Mutating a nanobody against a VOC family protein from Rhodobacterales

The surface this nanobody covers is made mostly of beta strands, with aromatic and aliphatic side chains lying among charged residues and loops. It belongs to a VOC family protein from Rhodobacterales. All structures and binding effects described here are computed, and none has been measured.

The target sequence: MTQDTATNRHGDIVWSELHLRDMEAQKAFYSAVAGWTFDSKPLADGSGDYVVAMQDGRPIAGFLDMGTMPHLDGVPTHWLTYIGVEDVDKSVAAVVASGGTLHRPVFDIPDVGRVAVITDAGGAKLALMTQAS

The starting nanobody: QVQLVESGGGLVQAGGSLRLSCAASGFNFLFSYMYWYRQAPGKEREWVAAIFGYLGLTEYADSVKGRFTISRDNAKNTVYLQMNSLKPEDTAVYYCYVNLRGEYWGQGTQVTVSA

Modelled complex:
Amino acid sequence: MTQDTATNRHGDIVWSELHLRDMEAQKAFYSAVAGWTFDSKPLADGSGDYVVAMQDGRPIAGFLDMGTMPHLDGVPTHWLTYIGVEDVDKSVAAVVASGGTLHRPVFDIPDVGRVAVITDAGGAKLALMTQAS
Amino acid sequence: QVQLVESGGGLVQAGGSLRLSCAASGFNFLFSYMYWYRQAPGKEREWVAAIFGYLGLTEYADSVKGRFTISRDNAKNTVYLQMNSLKPEDTAVYYCYVNLRGEYWGQGTQVTVSA
């Protein structure tokens, strides 16, 4: 893994997040398969927990329960890779021009950054993120 | 180069307050757990508090719960420790720490709480 900040290296994979519907089963799976441990904290809005998968004291990935997110009803369990980009609004124009799809308007996460969730030209779902500066 | 630089230590009366800062660079701060540890003279270094940058998820040692608050500013790559209701037992060197396939420690900042 690079030691640079994600937003200073346009194009880097900066995070991965499992969007899921059975938290305990998925935690058990990755514990058995990869040896991950988990740090679970409630989300501030009361919608459930955000879970950080850990290995050797290092964050590896996030686990997020889609069951409390009505706009994601019907979306199957999937991994969401985050690619860091300098300007997500500019990148979204390139997504559309290159055969990709933007699933909802680009949005901000306070104190984190600006995020676009997309599907690439081949059907793979991912996120683009410009980190807050 | 990973760098962690603490500041904000000093001498304070019991019951007082101090705010420590840790300026971080050279790694992905947003998706890292950042920690405060402390070490009193003649004692083992002990964990104080932790924060995950992405959602500000926090955890505290029992000895500081309700008195200390860890926070961060992701745009500035900086972690803070607000220390209230300080006791002489809080006297220690306070260290900022991150694990990135290796342990990285700041230089430490001295906090001294007088009776």

Residues are numbered sequentially along each chain, without an antibody numbering scheme. In the starting model, the binder's CDR1 and CDR2 lie over target residues including W15, Y50, P59 and V112, while CDR3 reaches target D56 and R58. Every mutation is in the binder, and each mutant is built on the running best, initially the starting nanobody.

Mutant 1. F27V shrinks a CDR1 residue that only grazes target D4 and T5. Compared with the running best, it is predicted to reduce affinity. The valine rests against target A6 and binder N28 gains a hydrogen bond to target Q131, but binder R101 stops packing against target R58. Since the ring makes so little contact, its role may be to support the shape of CDR1.

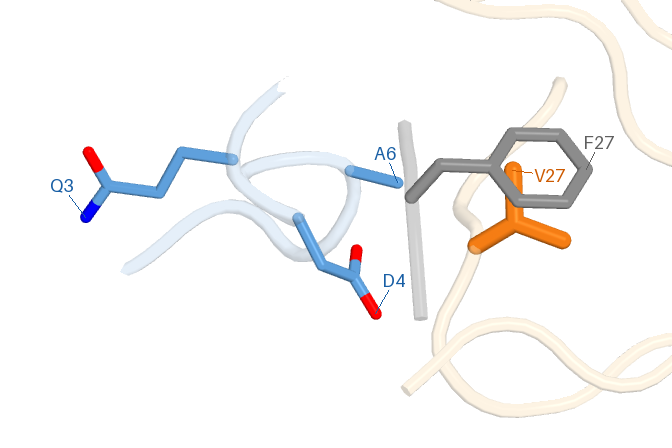
F27V near target Q3, D4 and A6, with the old side chain in gray, the new one in orange and target residues in blue. These views use one predicted model apiece and draw its polar contacts as dashes; the discussion ignores those that don't recur across predictions.

Mutant 2. F52Y adds a hydroxyl to a CDR2 ring that lies against target W15, V52 and P59. Relative to the running best, it makes the nanobody a much poorer predicted binder. No reliable bound arrangement emerges. The pocket is largely nonpolar, and probably offers neither room nor a partner for the hydroxyl.

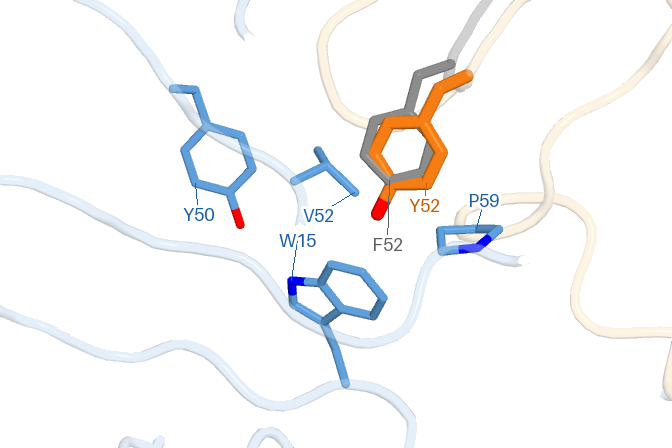
F52Y with target W15, Y50, V52 and P59.

Mutant 3. L30Q/R101E alters a CDR1 leucine that contacts target V112 and Q131, and a CDR3 arginine that lies against target R58 despite their shared charge. The change badly hurts predicted binding, and the model cannot place the nanobody with confidence. Glutamate looks like a natural partner for R58, but any benefit may be swamped by losing the leucine's hydrophobic contact. The two effects cannot be separated here.

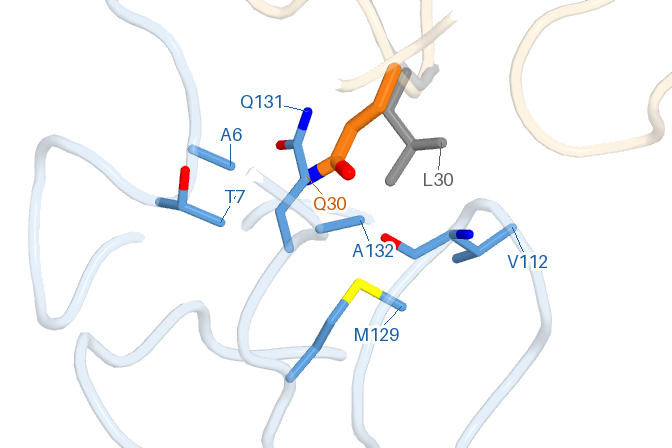
L30Q, with the mutant laid onto the earlier design's pose, near target V112, M129 and Q131.

Mutant 4. N99T replaces a CDR3 asparagine that hydrogen bonds to the backbone of target D56 and touches target R58. The computed outcome for engagement of the target is a loss. Threonine touches target G57 instead, and binder L100 gains a backbone hydrogen bond to R58, while binder R101 loses its packing there. The shorter, branched side chain probably cannot reach the backbone as the amide does.

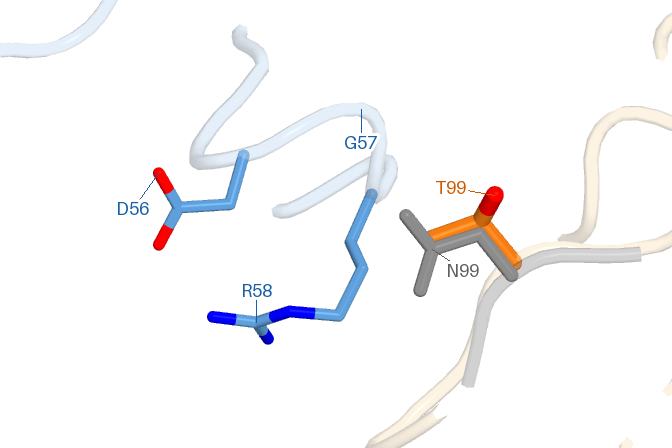
N99T beside target D56, G57 and R58.

Mutant 5. Let's talk about F31M, at a CDR1 ring that sits on target V14, W15 and M129. It is predicted to weaken binding severely, leaving no dependable model of the complex. Methionine is also hydrophobic, so the patch seems to need the particular shape of a flat, rigid phenyl ring.

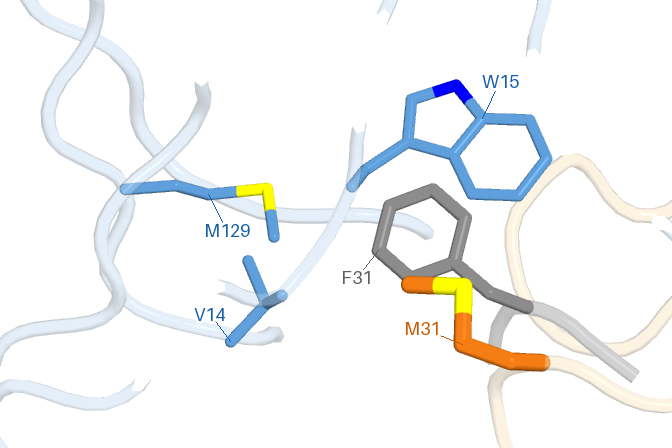
F31M with target V14, W15 and M129.

Mutant 6. L30P/Y33F changes two CDR1 residues: the leucine against target V112 and Q131, and a tyrosine that hydrogen bonds to target D39 and covers target V52, M54 and P59. Compared with the running best, the pair is expected to reduce affinity sharply. The bound position becomes uncertain. Proline may distort the loop, and phenylalanine lacks the hydroxyl for D39, so either or both could be responsible.

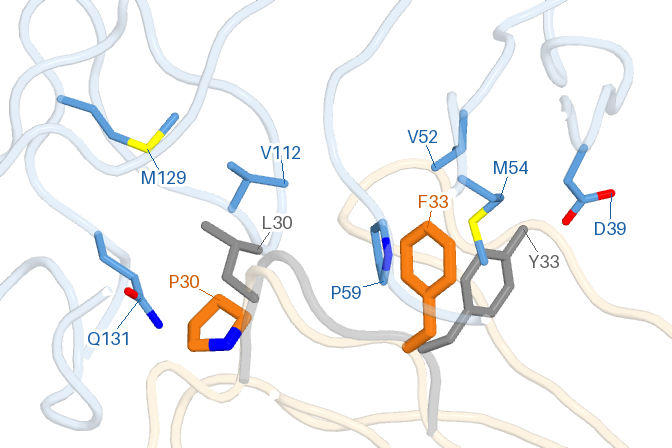
L30P/Y33F, laid onto the earlier design's pose, with target D39, M54, P59, V112 and Q131.

Mutant 7. N28S shortens a CDR1 residue that brushes target D4, A6, V14 and Q131. Relative to the running best, the result is a roughly equivalent binder in the prediction. Serine forms a hydrogen bond to Q131, which may simply trade one modest polar interaction for others. The starting nanobody remains the running best.

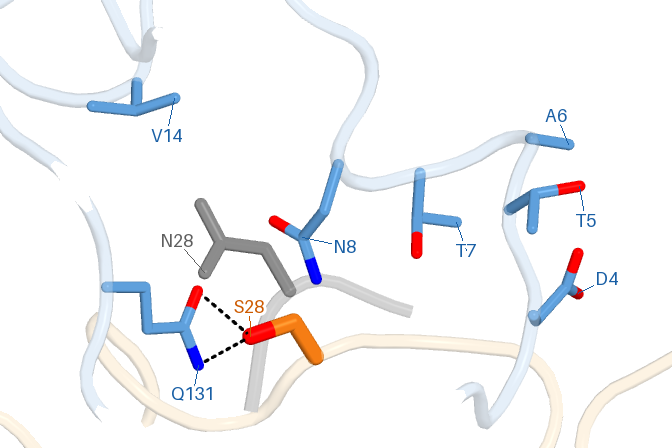
N28S among target D4, A6, N8, V14 and Q131.

Mutant 8. M34I/L57F combines a CDR1 position that has no steady target contact with a CDR2 leucine lying on target K41 and Y50. The change helps predicted binding, and both mutations are carried forward. The phenylalanine keeps the same partners, I34 stays off the target, and binder A75 now touches target A132. A ring may cover the lysine's hydrocarbon stem and the tyrosine more fully, or isoleucine may settle the nanobody's core; neither mutation is tested alone.

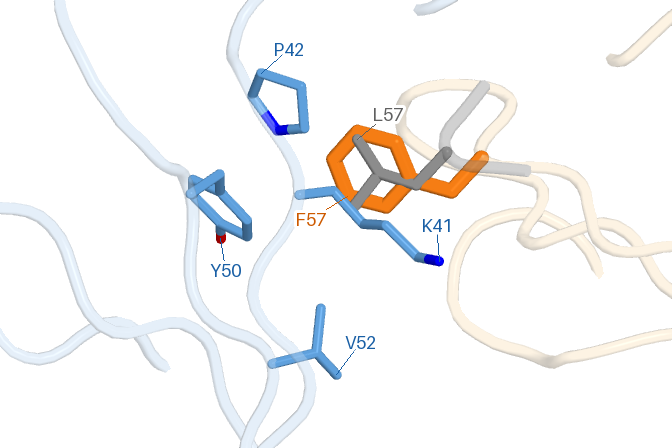
L57F with target K41, P42, Y50 and V52.

Mutant 9. S32F/L55V enlarges a CDR1 serine that barely reaches target P59 and shortens a CDR2 leucine resting on target Y50. The modelled outcome for engagement of the target is a heavy loss, with no trustworthy docking arrangement. The new ring could crowd the neighboring interface residues, and valine could fall short of Y50, but the pair does not reveal which matters.

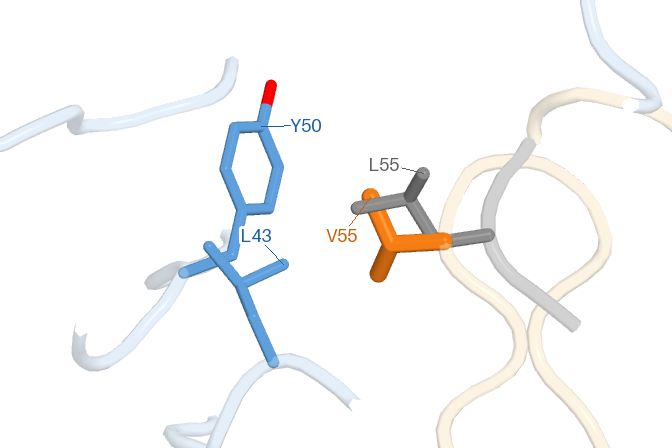
L55V beside target L43 and Y50.

Mutant 10. Consider Y33V, which replaces the tyrosine bonded to target D39 and lying against target M54 and P59. It greatly harms predicted binding, and the nanobody finds no convincing position. Valine has neither the ring nor the hydroxyl. Both mutants at this position give up the D39 bond, which is consistent with its importance without proving it.

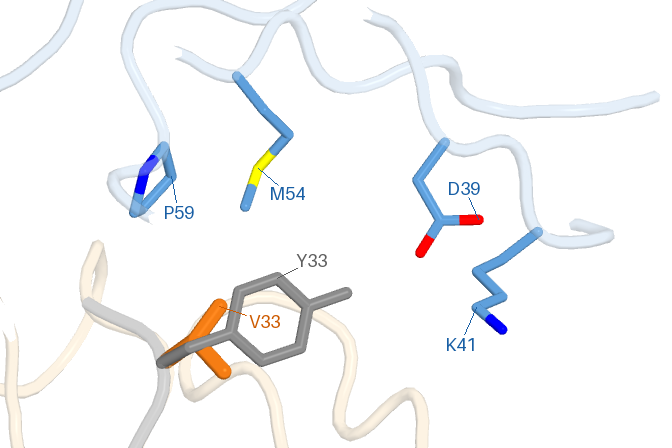
Y33V with target D39, K41, M54 and P59.

Mutant 11. G53N adds a side chain to a CDR2 position with no lasting target contact. Compared with the running best, it is predicted to enhance affinity, and it is kept alongside M34I/L57F. The asparagine also stays clear of the target, but binder framework residues N74, through its backbone, and N77 gain hydrogen bonds to target Q131. The effect is probably indirect, perhaps a small adjustment of CDR2 and the adjacent framework loop.

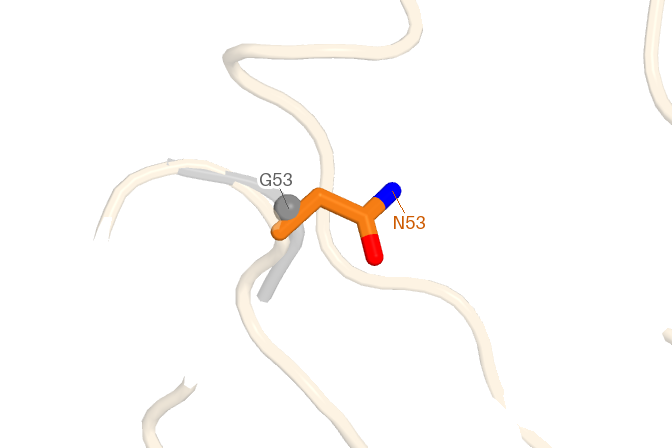
G53N, with no target residue close enough to be drawn.

Mutant 12. N53L/L100S replaces that asparagine, along with a CDR3 leucine that just skims target R58. Relative to the running best, it gives a far poorer predicted binder. L53 remains off the target and S100 still only skims R58. Binder R72 gains a salt bridge to target D111, while binder N74 loses its bond to target Q131. Leucine may undo the asparagine's indirect benefit, though the serine could contribute and these contacts hardly explain so large a drop.

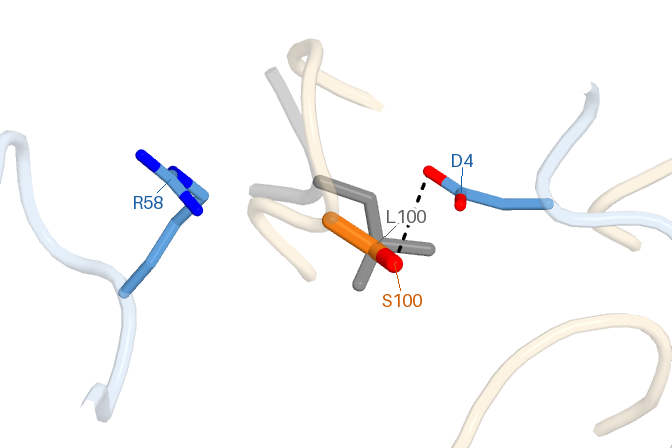
L100S near target D4 and R58.

Mutant 13. F57W enlarges the CDR2 ring on target K41 and Y50. The change is about neutral for predicted binding and is not kept. Tryptophan spreads onto target D39, S40 and V52 as well, while binder E59 no longer packs against K41 or sits near the like charge of D39. The gains and losses may cancel: a wider footprint need not mean a better design.

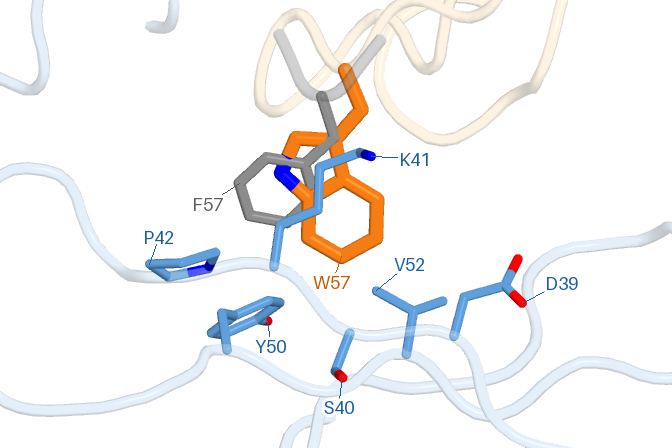
F57W with target D39, S40, K41, Y50 and V52.

Mutant 14. F27D puts a charge in place of the CDR1 ring, which now lightly touches target A6 and T7. The predicted outcome for engagement of the target is a loss. Aspartate hydrogen bonds to T7 and binder R72 pairs with target D111, but binder D73 also comes near that negative charge. Binder N28 trades its bond to the backbone of target V14 for one to Q131, binder Y54 leaves target Y50, and binder N74 loses its Q131 bond. As with valine, the scattered changes suggest that the phenyl ring helps hold the loops in place.

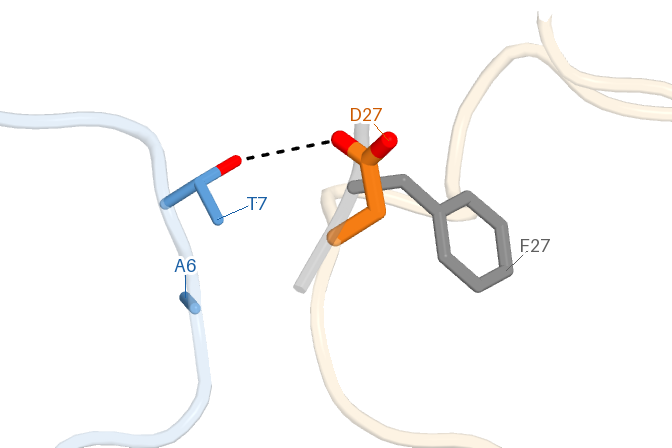
F27D beside target A6 and T7.

Mutant 15. Let's look at F31W, a larger ring in place of the one on target V14, W15 and M129. It is expected to hurt binding greatly. Tryptophan touches the same residues, and binder A75 loses its contact with target A132, which does little to explain the size of the effect. Taken with F31M, this suggests a site closely fitted to phenylalanine.

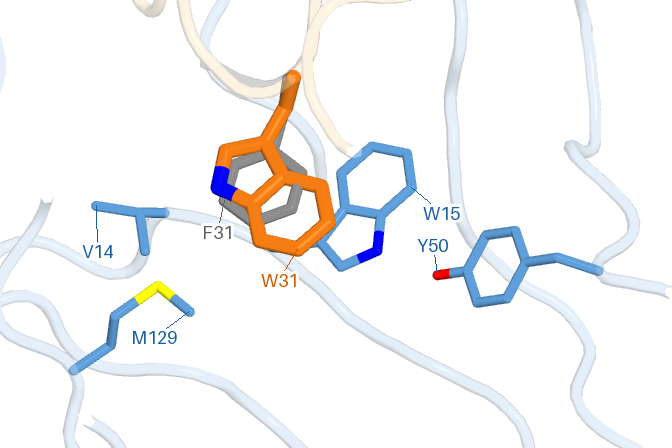
F31W with target V14, W15, Y50 and M129.

The best design overall carries M34I/G53N/L57F. It is predicted to bind far better than the starting nanobody, and its interface is modelled with confidence.

The final sequence: QVQLVESGGGLVQAGGSLRLSCAASGFNFLFSYIYWYRQAPGKEREWVAAIFNYLGFTEYADSVKGRFTISRDNAKNTVYLQMNSLKPEDTAVYYCYVNLRGEYWGQGTQVTVSA

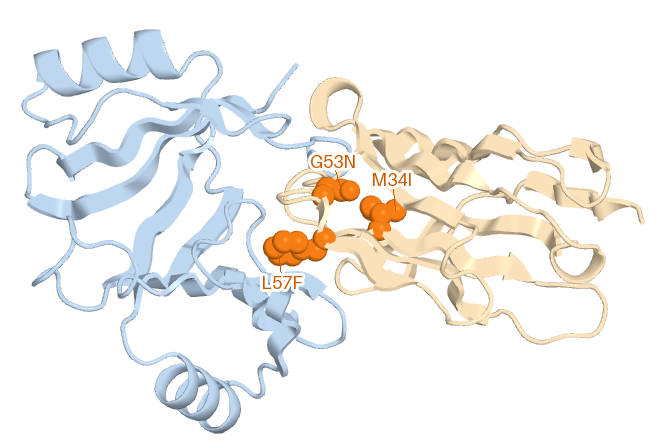
The whole final complex, with the target in pale blue, the binder in pale orange and the side chains that differ from the start as orange spheres.

On this target, the predictions favor an aromatic core of exact shape: binder F31 on target V14, W15 and M129, binder F52 on target W15, V52 and P59, and binder Y33 bonded to target D39. Around that core they favor binder N99 against the backbone of target D56, and a ring at binder position 57 over target K41 and Y50, where phenylalanine arrives together with I34 and tryptophan does about as well. Binder L30 and L55 also cover hydrophobic target residues and seem worth keeping, though each is changed only in pairs.

Away from the main contacts, the predictions favor binder F27 and N53, the latter accompanied by framework hydrogen bonds to target Q131, and they tolerate serine at binder position 28. They argue against reshaping the core rings, adding a hydroxyl to binder F52, or assuming that a residue with little target contact is free to change.